Scientist: The target is UPF0122 protein JM47_00055 from Ureaplasma diversum.

Target sequence: MQTLDNLLYWIELFDSYFNLLTKRQVEYFRLHFFDDLSFTEIAEHLNVSKAAAFDGVEKVKKLLLKYEAALNLTIKRMKREQLYLTIEDQELVAKLKELD

Starting minibinder: GEDGRPVTYEEYRRARYEFAARVEEILRTVGDPDEAWRLIQEAADEYVAWFRERRSRYTERAELTAGGILKRAARALRNQ

Predicted structure:
């Protein structure tokens, strides 16, 4: 089931950048990714057209990718975590994590 | 975490990944869809309970991610 890997990646981006989204954009993300609503169901929930629901979710996805392309917070966190696994000195790792 | 310290984002991320991987394993290896669903729900309950027992600031996010994963697993089982 390859859709869980995709979901987890979008959640990684959301965790990094949700503070940069409007409340409406957070709502689109929650309805689509956490509640797994269809665009018809999102449209009914928000009282918009199905086309508007699709566009709202797509804009959120594009914004998250734009922020990641500019800031790299998600990929850098993943790289730091992999490097920490190779470090034997756990006190050093703890100090490095304080900067994260 | 396990030592009584507050749950870190890394611990939440790892738990989420491990829960998703467990769901994928169940879907791949358990042929009876009713048994698969039971095991998946049990895994989700354990995942969320771990955060609730620690009164983690990630509890709400864990509940949301469990919901998203459960809904997709249910859809996968309906399509088998």
């Amino acid at each position: 089931m390859q859709t869980l890997d995709n979901l987890l990646y979008w959640i990684e981006l959301f965790d990094s950048y949700f503070n940069l989204l409007t409340k409406r954009q957070v709502e689109y993300f929650r309805l689509h990714f956490f509640d797994d609503l269809s665009f018809t169901e999102i449209a009914e929930h928000l009282n918009v057209s199905k086309a508007a629901a699709f566009d709202g979710v797509e804009k959120v996805k594009k914004l998250l990718l734009k922020y990641e392309a500019a800031l790299n917070l998600t990929i850098k966190r993943m790289k730091r975590e992999q490097l920490y696994l190779t470090i034997e000195d756990q006190e050093l790792v703890a100090k490095l994590k304080e900067l994260d | 975490g396990e030592d009584g310290r507050p749950v870190t984002y890394e611990e939440y991320r790892r738990a989420r990944y491990e829960f998703a991987a467990r769901v994928e394993e169940i879907l791949r290896t358990v042929g009876d869809p009713d048994e698969a669903w039971r095991l998946i729900q049990e895994a989700a309950d354990e995942y969320v309970a771990w955060f609730r027992e620690r009164r983690s600031r990630y509890t709400e996010r864990a509940e949301l991610t469990a919901g998203g994963i459960l809904k997709r697993a249910a859809r996968a089982l309906r399509n088998q």

Colleague: All the structures and binding effects we discuss are computed predictions, not measurements.

Scientist: The first trial pairs Tyr9Ala with Gly68Met. The binder's Tyr9 hydrogen-bonds to target Asp15 and Arg77, and Gly68 makes a backbone hydrogen bond with target Phe34. Is the pair favourable or unfavourable?

Colleague: Unfavourable, by prediction. Met68 meets target Leu7, Ile11, Phe33 and Phe34 but loses the backbone bond, while Ala9 makes no lasting contact. The added packing probably cannot repay the lost bonds.

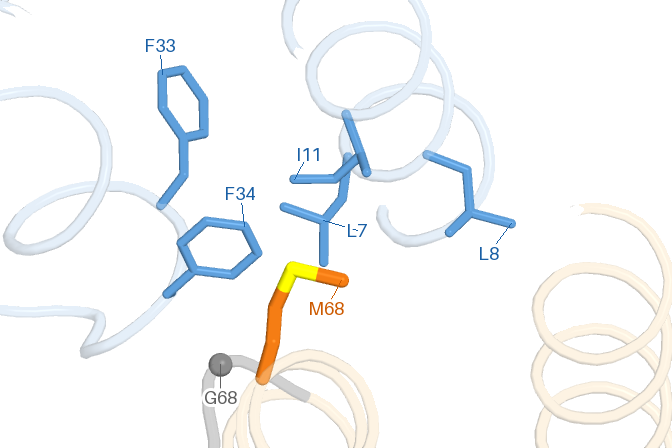
Gly68Met near target Leu7, Ile11, Phe33 and Phe34, with the old residue gray, the new orange and the target's blue. Here and below, any dashes link polar atoms that lie close in one sampled model; the text follows the consensus of the predictions, so the two can differ.

Scientist: Binder Glu10 pairs with target Lys97 but lies near Glu81 and Asp100; Thr65 touches target Ile11. Does Glu10Ser with Thr65Val hold on more tightly?

Colleague: Seemingly yes, in the model, so this becomes the current lead. Ser10 hydrogen-bonds to Glu81 and still touches Lys97, while Val65 offers Ile11 a wholly nonpolar neighbour. Less charge repulsion, a better hydrophobic match, or both could be responsible.

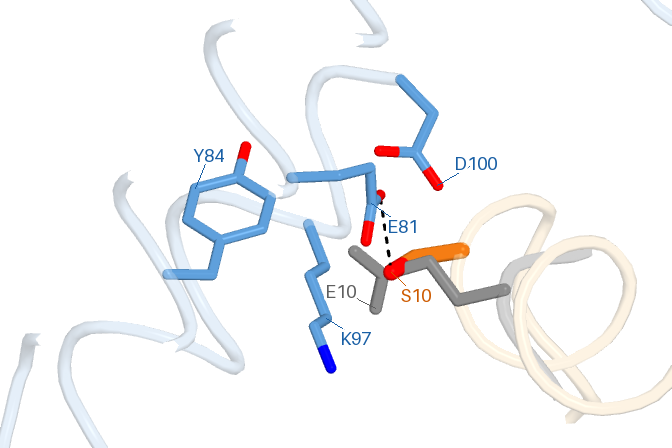
Glu10Ser beside target Glu81, Lys97 and Asp100.

Scientist: In binder helix 1, Arg16 and Ala20 touch target Leu8, and Arg16 has salt bridges to target Glu12 and Asp15 in the starting design. Would dropping Arg16Tyr with Ala20Met mean missing a better binder?

Colleague: No, drop it; predicted binding declines sharply. No reliable bound arrangement emerges, so lost charge pairing and crowding are only guesses.

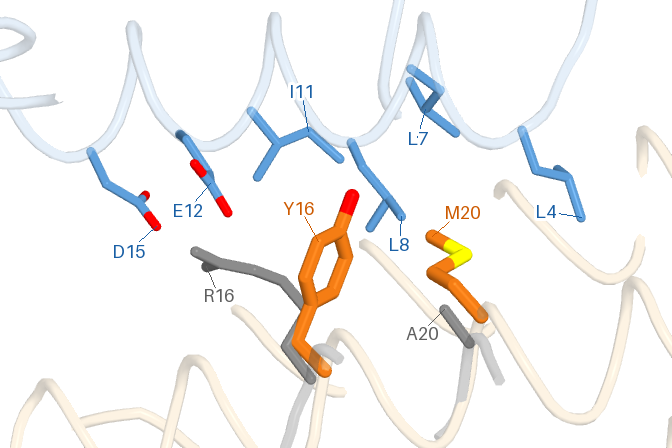
Arg16Tyr and Ala20Met near target Leu8, Glu12 and Asp15.

Scientist: Binder Trp50, in helix 2, has no stable target contact, and Val65 touches target Ile11. Trp50Tyr with Val65Ile: gain, loss, or wash?

Colleague: A predicted wash, so neither is kept. Tyr50 stays out of the interface, and Ile65 reaches target Phe34 as well as Ile11, without evident benefit.

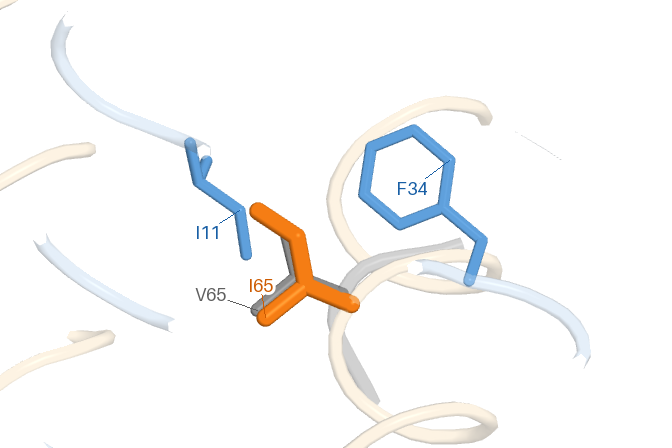
Val65Ile beside target Ile11 and Phe34.

Scientist: Binder Ser10 bonds to target Glu81, while Arg28 has no steady partner. How does Ser10Phe with Arg28Tyr compare with the current lead?

Colleague: It is expected to bind about equally, and the lead stands. Tyr28 finds no partner either. Phe10 rests against target Glu81 and Lys97, and new salt bridges elsewhere may offset the lost hydrogen bond.

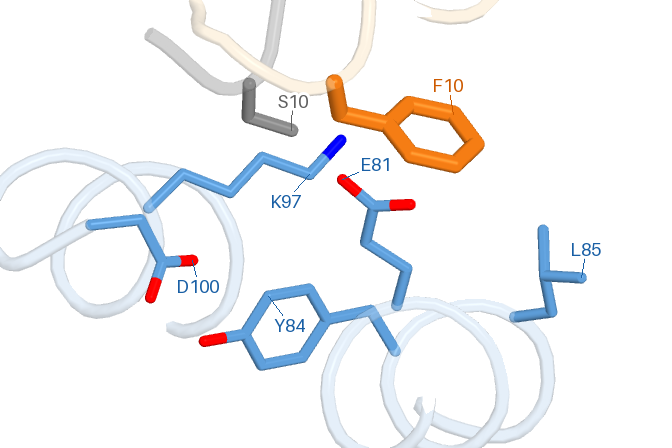
Ser10Phe near target Glu81 and Lys97.

Scientist: Next come Arg28Gln, Arg61Phe and Gly68Phe. In binder helix 3, Arg61 pairs with target Asp15 and touches Phe14 and Phe34, while Gly68 bonds to Phe34's backbone. Favourable or unfavourable?

Colleague: Strongly unfavourable in the prediction, which yields no trustworthy complex. Removing a salt bridge and putting a ring where backbones meet are both plausible causes.

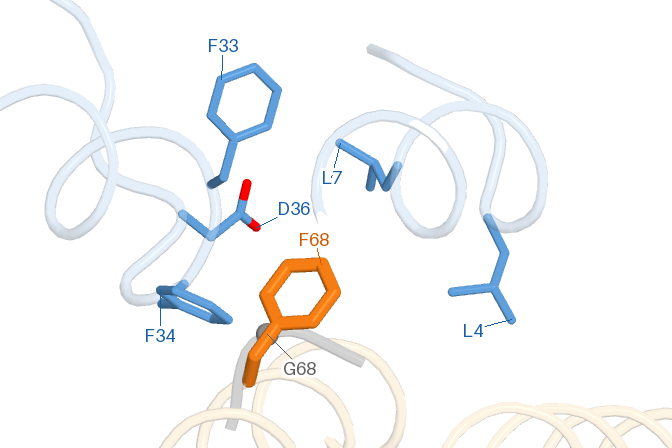
Gly68Phe near target Leu7, Phe33 and Phe34.

Scientist: Binder Glu24 lies against target Leu4, and Gly68 against target Phe34. Does Glu24Leu with Gly68Met grip more tightly?

Colleague: Seemingly not; its modelled grip loosens. Leu24 adds target Met1, but Met68 again loses the backbone bond, and binder Ala20, Val23 and Val65 lose hydrophobic contacts. Bulk at 68 may wedge the surfaces apart.

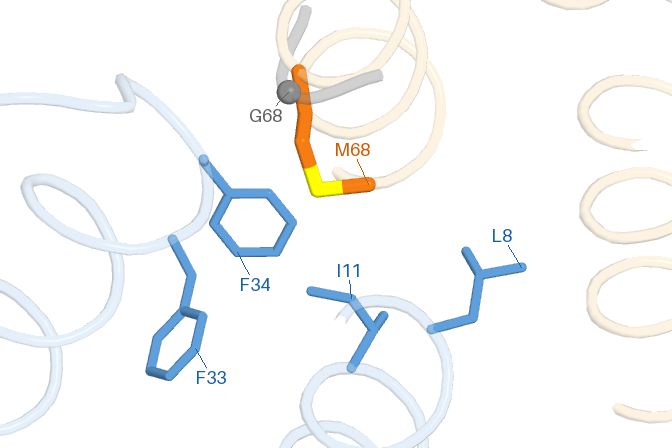
Gly68Met beside target Ile11, Phe33 and Phe34.

Scientist: Binder Ser10 bonds to target Glu81, and Tyr12 and Arg61 both contact target Asp15. I'm tempted to drop the trial of Ser10Gln, Tyr12Asn and Arg61Ile. Would I miss a better binder?

Colleague: No; computed binding declines. Gln10 hydrogen-bonds to target Asp100, but Asn12 loses contact, Ile61 only grazes the target, and binder Tyr9 loses its bond to Asp15. Weakening the network around Asp15 is the likely cost.

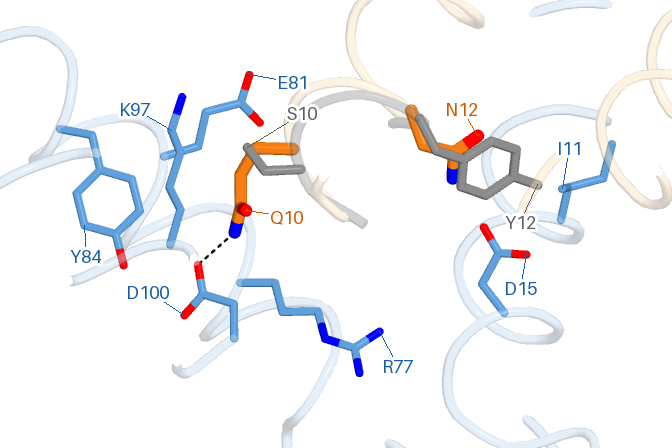
Ser10Gln and Tyr12Asn near target Asp15, Glu81 and Asp100.

Scientist: Binder Arg14 and Phe51 lack steady target contacts. Arg72 touches target Leu4 and Leu7, pairs with Asp36 and bonds to Phe33's backbone. Quick check on Arg14Glu, Phe51His and Arg72Trp: gain, loss, or wash?

Colleague: A predicted gain, and all three enter the current lead. Trp72 gives up arginine's polar bonds but covers target Met1, Thr3, Leu4 and Leu7 and hydrogen-bonds to Gln2's backbone. Glu14 just brushes target Lys97, and His51 stays clear. A broad ring plausibly suits this largely nonpolar patch, though its contribution isn't isolated.

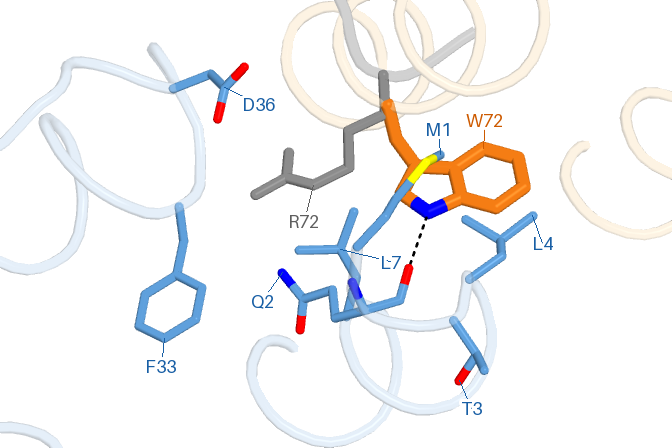
Arg72Trp among target Met1, Gln2, Thr3, Leu4, Leu7 and Asp36.

Scientist: Binder Arg61 and Arg75 pair with target Asp15 and Asp36 respectively, and Ala76 grazes target Met1. Describe how the Arg61Lys, Arg75Tyr and Ala76Glu variant binds.

Colleague: Far more weakly than the current lead, by prediction. Lys61 keeps its salt bridge but trades target Phe14 and Phe34 for Phe18. Tyr75 loses Asp36, Glu76 has no partner, and binder Trp72 loses some packing. These losses probably add up.

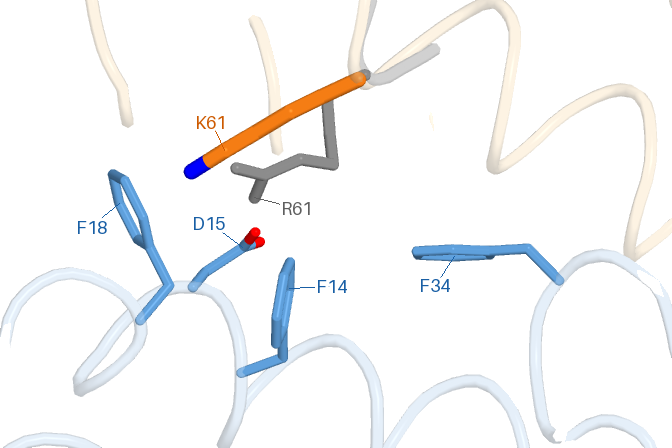
Arg61Lys near target Phe14, Asp15, Phe18 and Phe34.

Scientist: Binder Val65 touches target Ile11 and Phe34, and Trp72 covers the target's N-terminus. Is Val65Met with Trp72Leu favourable or unfavourable?

Colleague: Very unfavourable, as computed. Leu72 retains target Leu4 and Leu7 but loses Met1, Thr3 and the bond to Gln2. Met65 swaps Phe34 for target Leu8, and binder Arg61 slips off Phe14 and Phe34. Shape seems to matter beyond being hydrophobic.

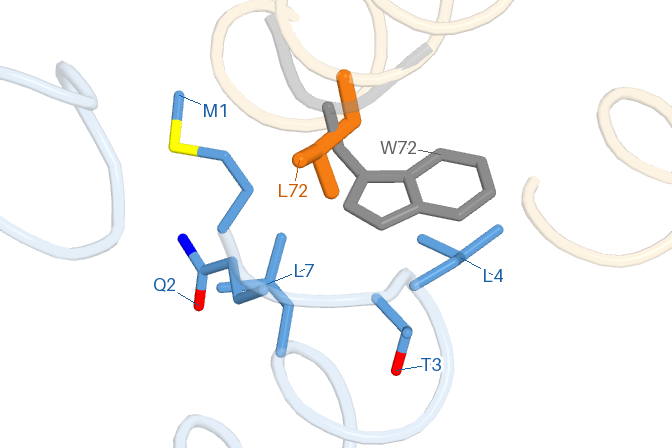
Trp72Leu beside target Met1, Gln2, Leu4 and Leu7.

Scientist: Binder Tyr12 lightly touches target Asp15, while Ala76 and Asn79 skim target Met1. Do Tyr12Arg, Ala76Asp and Asn79Gln together tighten the hold?

Colleague: Seemingly not; the predicted grip loosens greatly. Arg12 forms a salt bridge with Asp15, but binder Tyr9 loses its bond there, and Asp76 and Gln79 leave Met1. These small changes don't readily explain so large a decline.

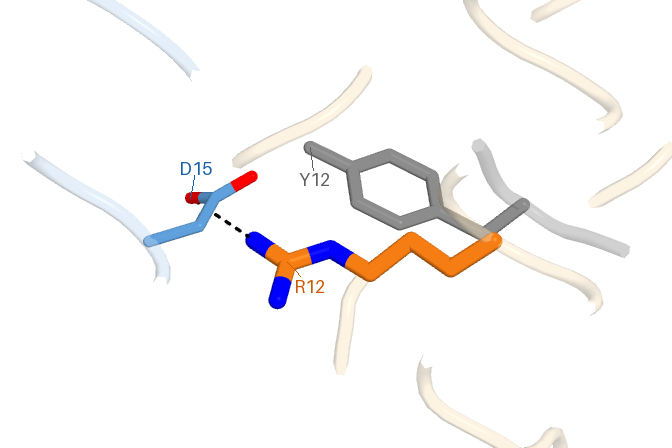
Tyr12Arg beside target Asp15.

Scientist: Binder Arg13 and Arg16 pair with target Glu12 and Asp15 respectively, and Tyr17 hydrogen-bonds to Glu12. Would skipping the combination of Arg13Asn, Arg16Gly and Tyr17Phe cost me a better binder?

Colleague: No, skip it; expected binding falls. Asn13 hydrogen-bonds to Glu12 and Phe17 keeps its packing, but both salt bridges and the tyrosine's bond disappear. This acidic stretch probably prefers positive partners.

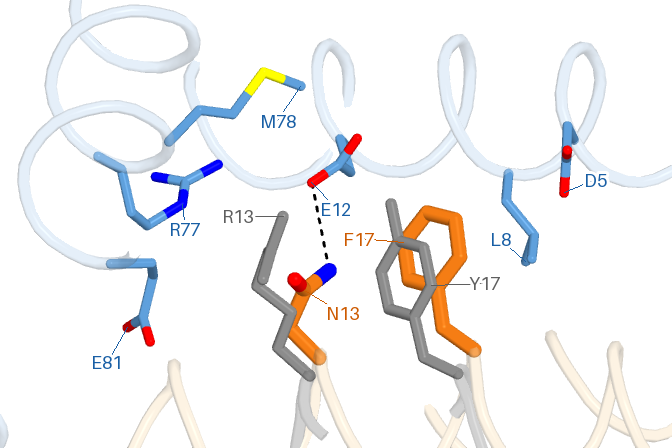
Tyr17Phe and Arg13Asn near target Leu8, Glu12 and Glu81.

Scientist: Binder Gly68 bonds to target Phe34, and Lys71 lies against target Asp35 and Asp36. Gly68Glu with Lys71Arg: gain, loss, or wash?

Colleague: A large predicted loss. Arg71 bonds to Phe34's backbone, but Glu68 forfeits glycine's bond and brings negative charge near Asp36. Packing elsewhere thins too, suggesting both crowding and repulsion.

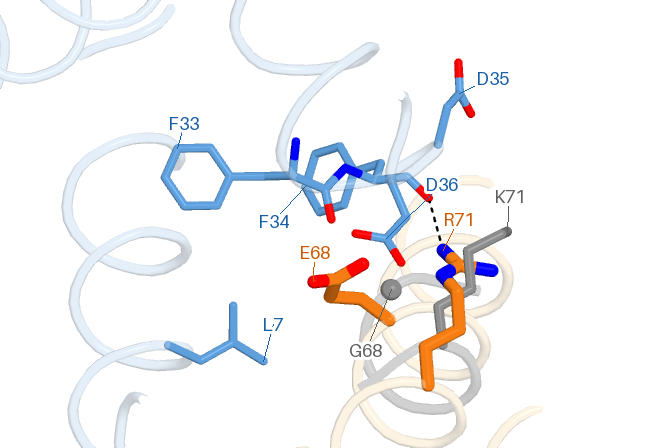
Gly68Glu and Lys71Arg near target Phe34, Asp35 and Asp36.

Scientist: Binder Arg28 sits outside the interface, while Arg75 touches target Met1 and pairs with Asp36. How does Arg28Ala with Arg75Lys compare?

Colleague: It is modelled to bind much as the current lead does, so neither mutation is kept. Lys75 preserves both contacts, suggesting either positive side chain serves.

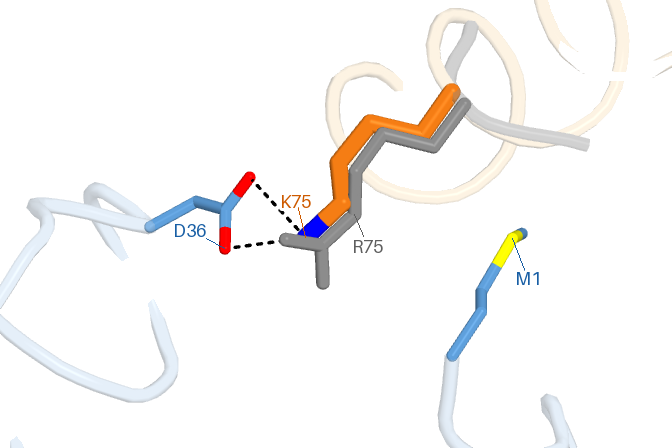
Arg75Lys beside target Met1 and Asp36.

Scientist: Binder Ser10 contacts target Glu81 and Lys97, and Ile69 touches target Leu4. Is Ser10Trp with Ile69Met favourable or unfavourable?

Colleague: Unfavourable, the prediction says. Trp10 adds target Arg77 and Tyr84 and bonds to Asp100 instead of Glu81, while Met69 still touches Leu4. The contacts offer no clear explanation.

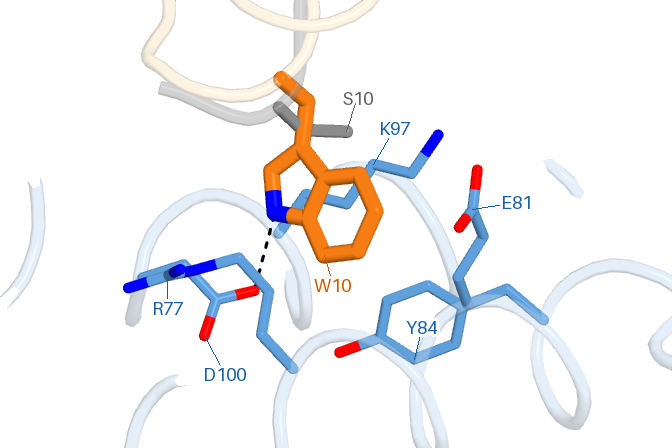
Ser10Trp among target Arg77, Glu81, Tyr84, Lys97 and Asp100.

Scientist: Binder Arg13, Arg61 and Arg75 pair with target Glu12, Asp15 and Asp36 respectively. Does the Arg13Leu, Arg61Phe and Arg75Lys variant hold on more tightly?

Colleague: Seemingly not; its computed grip is far looser. Leu13 and Phe61 touch target Arg77 and Phe18 respectively, without their salt bridges. Lys75 keeps its bridge and was tolerated earlier, so suspicion falls on the other two.

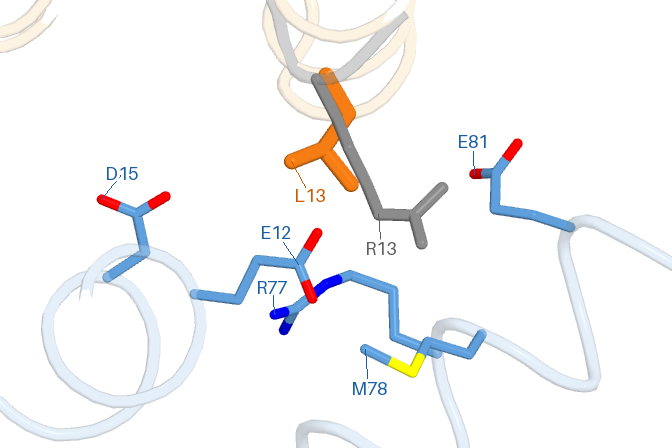
Arg13Leu near target Glu12, Arg77 and Glu81.

Scientist: Which design is best overall?

Colleague: The one carrying Glu10Ser, Arg14Glu, Phe51His, Thr65Val and Arg72Trp. Its interface is confidently modelled, and it is predicted to bind far better than the start.

Final sequence: GEDGRPVTYSEYREARYEFAARVEEILRTVGDPDEAWRLIQEAADEYVAWHRERRSRYTERAELVAGGILKWAARALRNQ

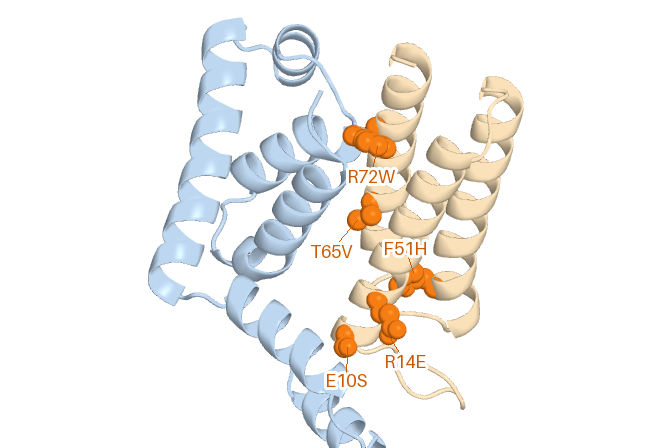
The final complex, target pale blue and binder pale orange, with side chains changed from the start as orange spheres.

Scientist: What does this target want from a binder?

Colleague: The predictions favour arginines at binder positions 13, 16 and 61 and tyrosines at 9 and 17, engaging target Glu12 and Asp15. Nonpolar Ala20, Leu64, Val65 and Ile69 cover target Leu4, Leu8, Ile11 and Phe34. They also favour glycine at 68 for close backbone approach, tryptophan at 72 over the target's N-terminus, a positive residue at 75, and an uncharged one such as serine at 10.

They argue against bulk at 68, acids at 76 and trading away the salt bridges to Glu12 and Asp15. Because mutations come in groups, each preference is an inference, and extra contacts alone do not promise better predicted binding.